# Mutating a nanobody at its interface with a DUF1311 protein

The starting design was a 118-residue nanobody (VHH) modelled against a mostly helical surface of a DUF1311 domain-containing protein from Xanthomonadaceae.

Target sequence: MKSFTTLLLLLAGAAHADDHWCDLPRAHPLDAAMAVAMEASGGVTVDMHDAQGVAFDGWDAELNRLYRNVMQQFGDGVRAITLRDAQRAWLAWDRAETRSDLAQQAEGGSSGPLMVTALATQRRRARACTLHDMQGEP

Starting nanobody: QVQLVESGGGLVQPGGSLRLSCVASGFTLSTYTINWFRQAPGKEREFVAGVKGRLGVTYYADSVKGRFTVSRDDAKNTVYLQMNSLKPEDTGVYYCKRAPSYNDPPLWGQGTQVTVSS

A model of the two together, with the target as the first chain:
């Protein structure tokens, strides 16, 4: 039974293999840069905020770039019209989530602003993957 | 040419208030994280307060929380530091800093003197 416990940890480790963005074989440059910047922060709060700011702004720009690429590929048809509607709804939802996160984190000491930023970045990172997967569809 | 210019410093009595301004030129301020630092004579520059990127989330050093407020006016390309209930230990040169980003190194302003004294 002792080998079974070791095997379970190895399988759990394999199941936790790198969360490369969008299941791509390499880490996204934005994720790689964030990891470097957070390590360099050494836990210093202002440097952690700076790293998060860069990551948030980077993923927001990447999201918008991917959206423009997909809209260009879709042209002027119903796919473009419905995707525009979906993206507007996503933006409205994202704003509401940010307000909710701010309200909930107002009671959380100095880590609250870090968490709000992380969640906003995660939402962009996830939406960007959805848009990435739409590229290349004729 | 990119730059940050602080203003609004001065001499004030303990318990008083000042509002500092940091005006950005040559870049759009709201797309960057902007931090305020201060430096008293003979001491290291220390973080005071900041506003993070487009999200606009603010954060503060424990020594100023509840007394200082950072805000941003995107139309004027300006960050403000409202300082209330000023104490002698708040004395120093106040700098605004644009935090580094992927393609941009950090940028410091020249500073504005704040003196809290009877």
């Amino acid at each position: 039974m002792k080998s079974f416990t070791t095997l379970l940890l190895l399988l759990a480790g394999a199941a936790h293999a790198d969360d490369h963005w969008c299941d791509l074989p390499r880490a996204h440059p934005l994720d790689a840069a964030m990891a470097v910047a957070m390590e360099a922060s050494g836990g210093v709060t202002v440097d952690m905020h700076d790293a998060q700011g860069v990551a948030f702004d980077g993923w927001d720009a990447e999201l918008n770039r991917l959206y423009r690429n997909v809209m260009q590929q879709f042209g002027d048809g119903v796919r473009a019209i419905t995707l525009r509607d979906a993206q507007r709804a996503w933006l409205a939802w994202d704003r509401a989530e940010t307000r909710s996160d701010l309200a909930q984190q107002a009671e959380g000491g100095s880590s609250g602003p870090l968490m709000v930023t992380a969640l906003a970045t995660q939402r962009r990172r996830a939406r960007a993957c959805t848009l990435h997967d739409m590229q290349g569809e004729p | 040419q990119v730059q940050l210019v602080e203003s609004g410093g001065g001499l004030v009595q303990p318990g008083g208030s000042l509002r500092l301004s940091c005006v950005a030129s040559g870049f759009t301020l709201s797309t960057y994280t902007i931090n305020w630092f201060r430096q008293a004579p003979g001491k290291e520059r220390e973080f005071v307060a900041g506003v993070k990127g487009r999200l606009g989330v603010t954060y503060y050093a424990d020594s100023v929380k509840g007394r200082f407020t950072v805000s941003r006016d995107d139309a004027k390309n300006t960050v403000y530091l409202q300082m209330n209930s000023l104490k002698p230990e708040d004395t120093g040169v106040y700098y605004c800093k644009r935090a580094p980003s992927y393609n941009d190194p950090p940028l410091w302003g020249q500073g504005t003197q704040v003196t809290v004294s009877s």

Residues are numbered sequentially along each chain, not by an antibody scheme. All structures and outcomes here were computed, and none was measured in an experiment.

The nanobody leaned heavily on CDR2. Its K52 hydrogen-bonded to target H49, Q52 and T117, and its R54 formed a salt bridge with target D60. Binder L55 rested on target F56, T117 and A120, V57 on target P113, and Y59 on target H49 and P113. In CDR3, A99 lay against target D50, and Y102 against target L30, A33 and V54. N35 in CDR1 hydrogen-bonded to target D50, and framework F47 touched target V46.

Each variant was made from, and compared with, the best design so far, called the baseline.

## 1. K97R

K97R, in CDR3, gave a far better predicted binder. The lysine had only grazed target D50, whereas the arginine formed a salt bridge with it, probably because its longer reach and broad guanidinium group suited the carboxylate. Binder N35 lost its hydrogen bond to D50, but R54 gained packing against target F56, P100 against target D50, and Y102 against target G58. This variant became the baseline.

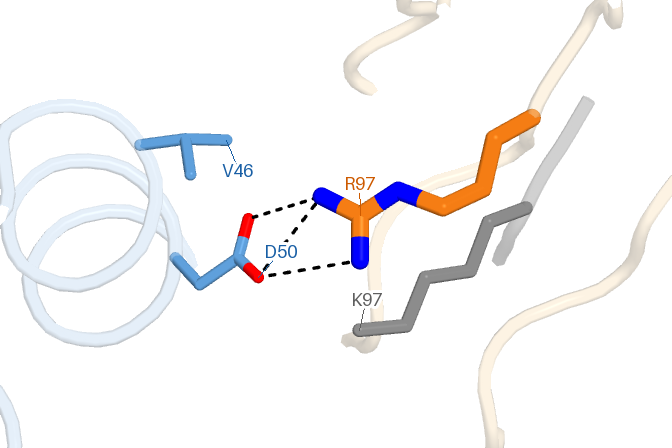
K97R beside target V46 and D50, with the old side chain in gray, the new one in orange and target residues in blue. Each close-up shows one of several predicted models, with close polar atoms joined by dashes; the description keeps to bonds found in a majority of the models.

## 2. A99S

With A99S in CDR3, predicted affinity was essentially unchanged. The alanine made only light contact with target D50 in the baseline, and the serine added a hydrogen bond to it. A hydroxyl gives up bonds to water when it pairs with a protein, which may have cancelled the gain. A99 was retained.

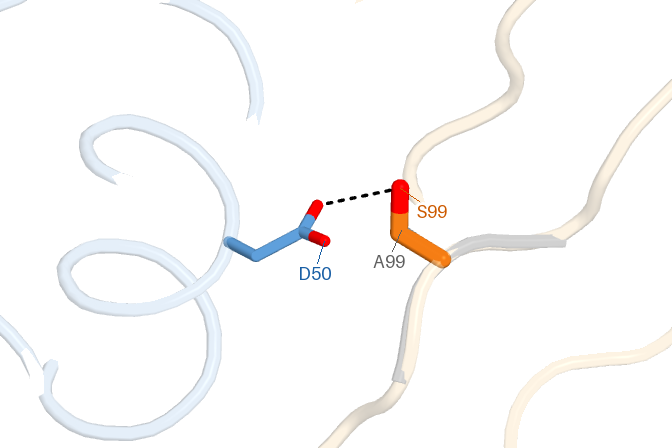
A99S beside target D50.

## 3. V57L

The CDR2 mutation V57L made neither a better nor a poorer predicted binder. Leucine covered target L102, P113 and V116 just as valine had, suggesting that this nonpolar patch accepted either size. Elsewhere, binder R54 gained packing against target D60, and K52 lost its hydrogen bond to target Q52. The baseline kept V57.

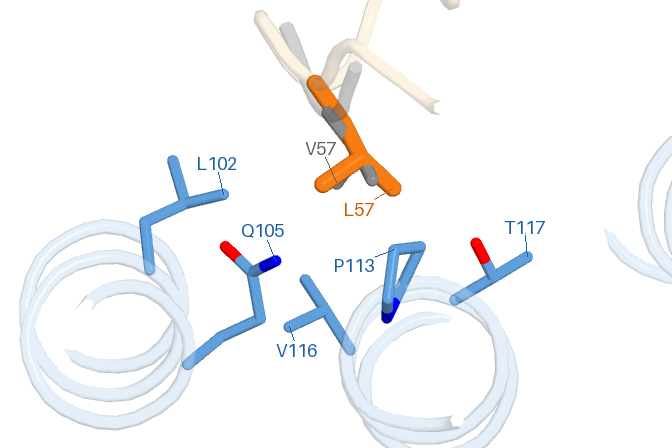
V57L with target L102, Q105, P113, V116 and T117.

## 4. V57T

V57T lowered predicted affinity sharply. The variant could not be placed reliably on the target, so its contacts were unknown. Threonine resembles valine in shape but replaces a methyl with a hydroxyl. Since leucine had been tolerated, the likely problem was polarity against target L102, P113 and V116. The mutation was discarded.

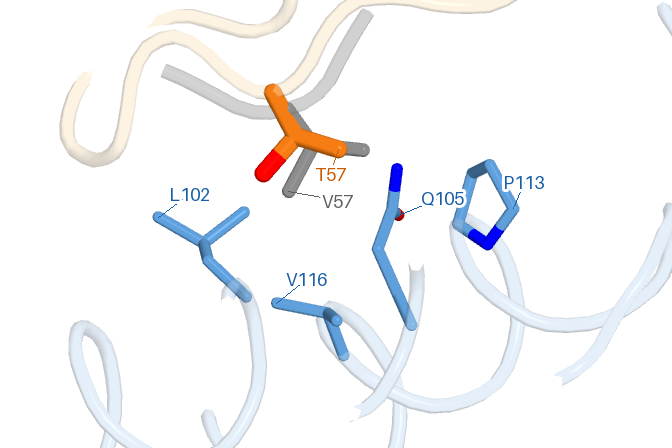
V57T laid onto the baseline's pose, with target L102, Q105, P113 and V116.

## 5. Y59T

Y59T, also in CDR2, produced a far poorer predicted binder. The tyrosine had lain against target H49 and P113, and with threonine no dependable binding pose emerged. Aromatic rings pack well on histidine and proline, and a short side chain probably could not replace that surface. Y59 stayed.

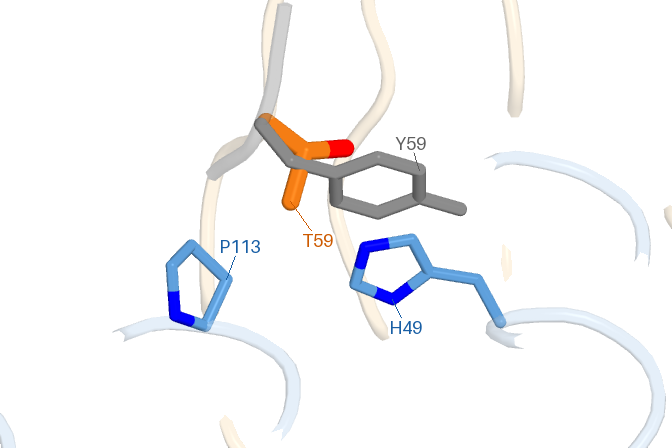
Y59T superimposed on the baseline's pose, with target H49 and P113.

## 6. Y102R

Y102R in CDR3 left predicted affinity about where it was. The tyrosine had touched target L30, D57 and G58, while the arginine kept only the L30 contact and formed no salt bridge with D57. The lost packing apparently mattered little. The baseline was unchanged.

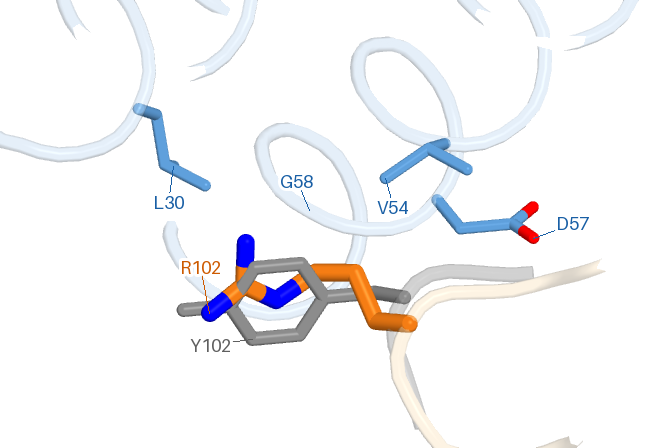
Y102R with target L30, V54, D57 and G58.

## 7. Y59W

The Y59W variant was a poorer predicted binder. Tryptophan preserved the packing on target H49 and P113 and even added a hydrogen bond to H49. Binder K52 lost its bond to target Q52, but that had also happened without penalty in V57L, so the contacts did not readily explain the decline. The bulkier ring may have fitted less comfortably. Tyrosine was kept.

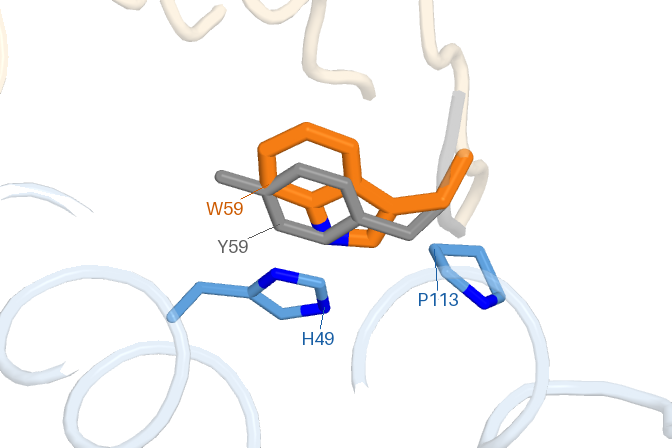
Y59W beside target H49 and P113.

## 8. R97P

With R97P, predicted affinity was far lower. Proline made no lasting contact with the target, so the salt bridge to target D50 disappeared. Binder P100 also came away from D50, and the return of the hydrogen bond from binder N35 did not compensate. Together with K97R, this suggested a need for a positive charge that actually reached D50, although proline may also have strained the backbone. R97 remained.

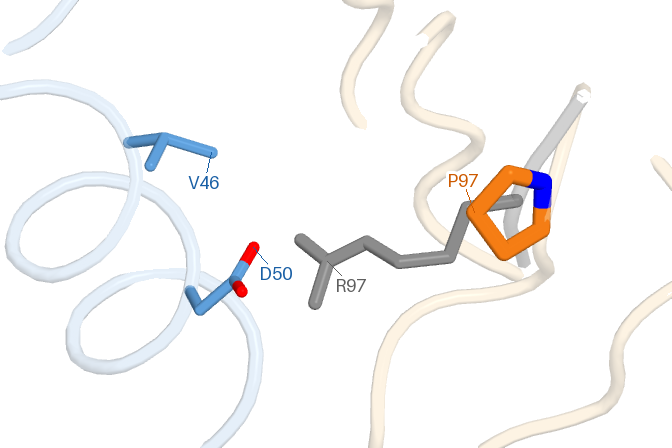
R97P with target V46 and D50.

## 9. G53F

G53F, in CDR2, yielded a better predicted binder. Neither the glycine nor the phenylalanine touched the target consistently. Binder K52 lost its hydrogen bond to target Q52, V57 lost contact with target L102, and R54 came close to the similarly charged target R124. These changes did not explain the gain. One possibility was that replacing a flexible glycine steadied the loop. G53F joined K97R in the baseline.

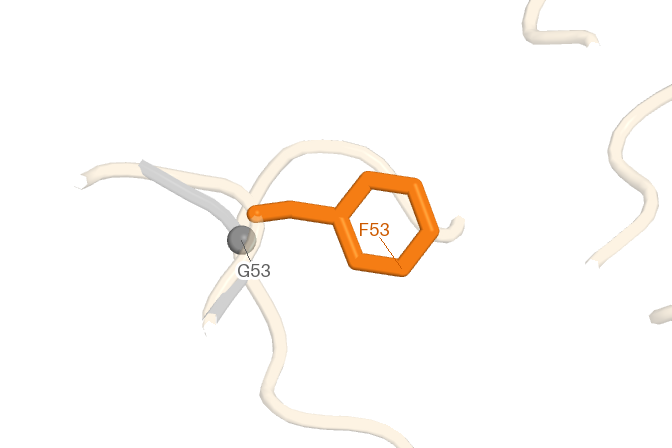
G53F, with no target residue close enough to be drawn.

## 10. Y59S

Y59S made the nanobody a far poorer predicted binder. Serine still touched target P113 but no longer reached target H49, and binder K52 lost hydrogen bonding and packing to H49 as well. Other changes looked favorable: K52 met target F56, K52 and R54 formed salt bridges with target D57, and R54 moved away from target R124. They apparently could not make up for the missing ring and the loosened hold on H49. The variant was dropped.

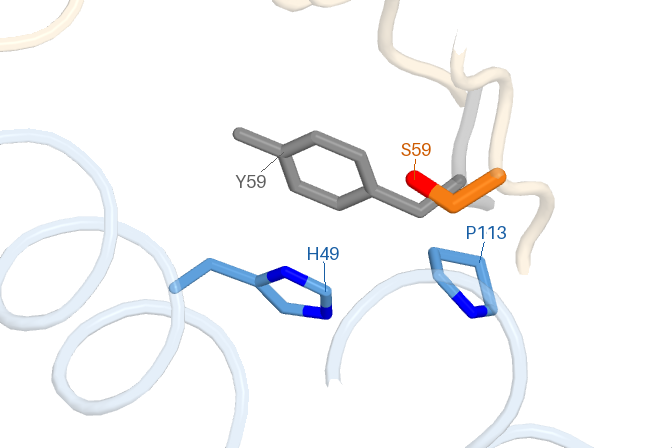
Y59S beside target H49 and P113.

## 11. L55T

After the CDR2 mutation L55T, predicted affinity was much lower. Leucine had nestled among target F56, T98, T117 and A120, whereas the variant had no trustworthy pose. Threonine is shorter and more polar, and probably could not fill this largely nonpolar site. The baseline kept L55.

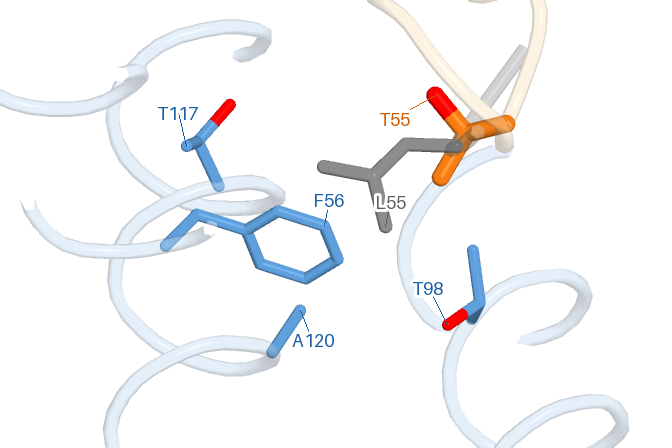
L55T laid onto the baseline's pose, with target F56, T98, T117 and A120.

## 12. Y59Q

Y59Q gave a far poorer predicted binder. Glutamine still lay against target H49 and P113 and hydrogen-bonded to H49, but binder K52 lost hydrogen bonding and packing to that histidine. Binder P100 gained contact with target V54, and R54 left the vicinity of target R124. Threonine, serine and glutamine had all cost more than tryptophan, which suggested that position 59 needed an aromatic ring, ideally of tyrosine's size. Y59 was retained.

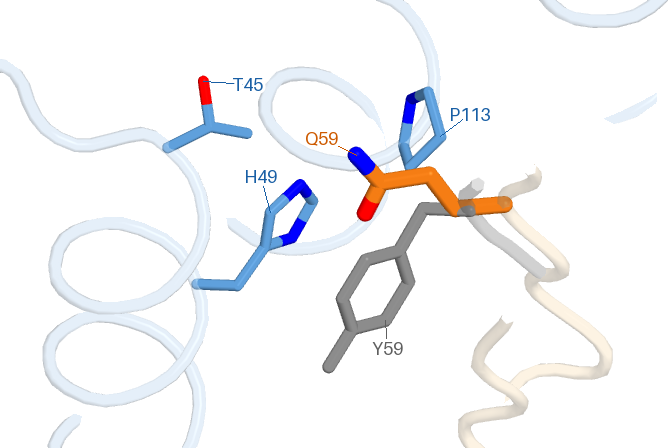
Y59Q with target T45, H49 and P113.

## 13. K52R

With K52R in CDR2, predicted affinity was higher. Both residues hydrogen-bonded to the backbone of target H49. The arginine gave up the lysine's other contacts with H49 and instead hydrogen-bonded to and packed against target T117. Its guanidinium group may have helped by bridging these separate helical stretches of the target. K52R was carried into the baseline.

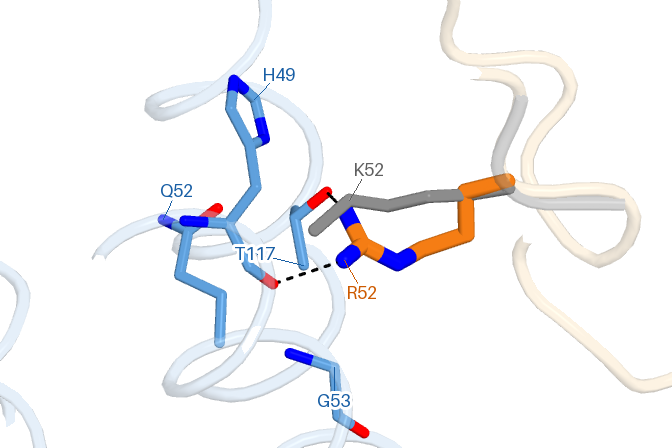
K52R with target H49, Q52, G53 and T117.

## 14. Y102S

Y102S had no appreciable effect on predicted affinity. The tyrosine had covered target L30, D57, G58 and A61, while the serine merely brushed target V54, D57 and G58. As with Y102R, giving up the ring cost little, a reminder that a residue can touch the target without contributing much. The baseline kept Y102.

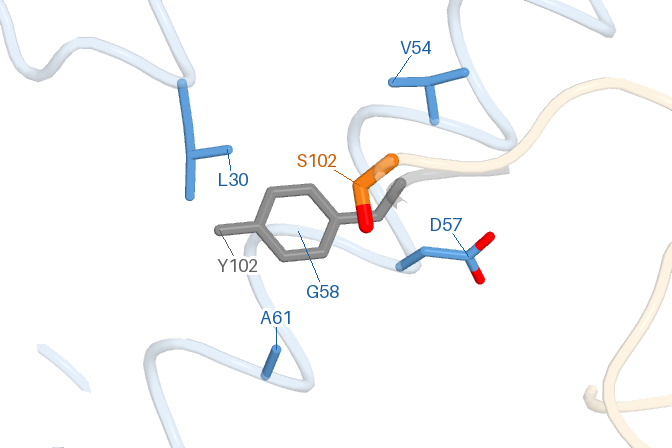
Y102S with target L30, V54, D57, G58 and A61.

## 15. N35H

The CDR1 variant N35H was about as good a predicted binder as the baseline. The asparagine had only skimmed target V46 and D50. Histidine settled against V46, and binder V57 regained contact with target L102, but these additions seemed too minor to matter. The mutation was not adopted.

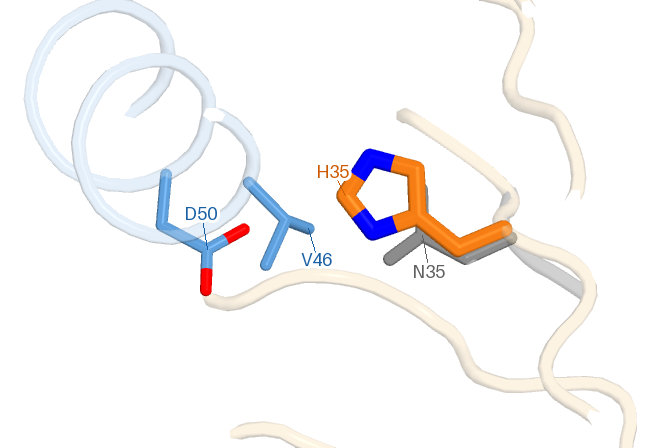
N35H beside target V46 and D50.

## The final design

The best design carried K52R/G53F/K97R. It was a far better predicted binder than the starting nanobody, and its interface was modelled with confidence.

Final nanobody: QVQLVESGGGLVQPGGSLRLSCVASGFTLSTYTINWFRQAPGKEREFVAGVRFRLGVTYYADSVKGRFTVSRDDAKNTVYLQMNSLKPEDTGVYYCRRAPSYNDPPLWGQGTQVTVSS

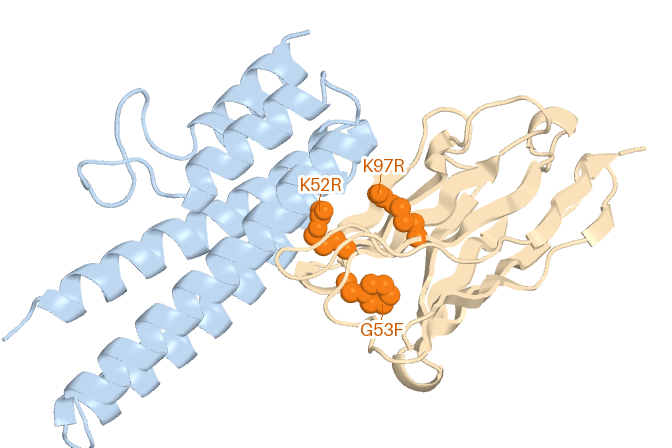
The whole final complex, with the target in pale blue, the binder in pale orange and the side chains of K52R/G53F/K97R as orange spheres.

## What the predictions favored against this target

The predictions favored an interface carried by CDR2 and a salt bridge from CDR3. Arginine was preferred over lysine at binder position 97, where it paired with target D50, and at 52, where it linked the backbone of target H49 to T117. Around these, the models favored leucine at 55 against target F56, T98, T117 and A120, valine or leucine at 57 against target P113 and V116, and tyrosine at 59 against target H49 and P113. Phenylalanine at 53 helped without steady target contact, for reasons that remained uncertain.

Binder R54 paired with target D60, and framework F37 and F47 rested on target V46, but no mutation tested their importance. Binder positions 35, 99 and 102 tolerated the changes tried without gaining from them.

The changes to avoid were smaller polar residues at 55 and 59, a polar residue at 57, proline at 97 and, less severely, tryptophan at 59. Extra hydrogen bonds or salt bridges did not rescue predicted affinity once the tyrosine at 59 was gone.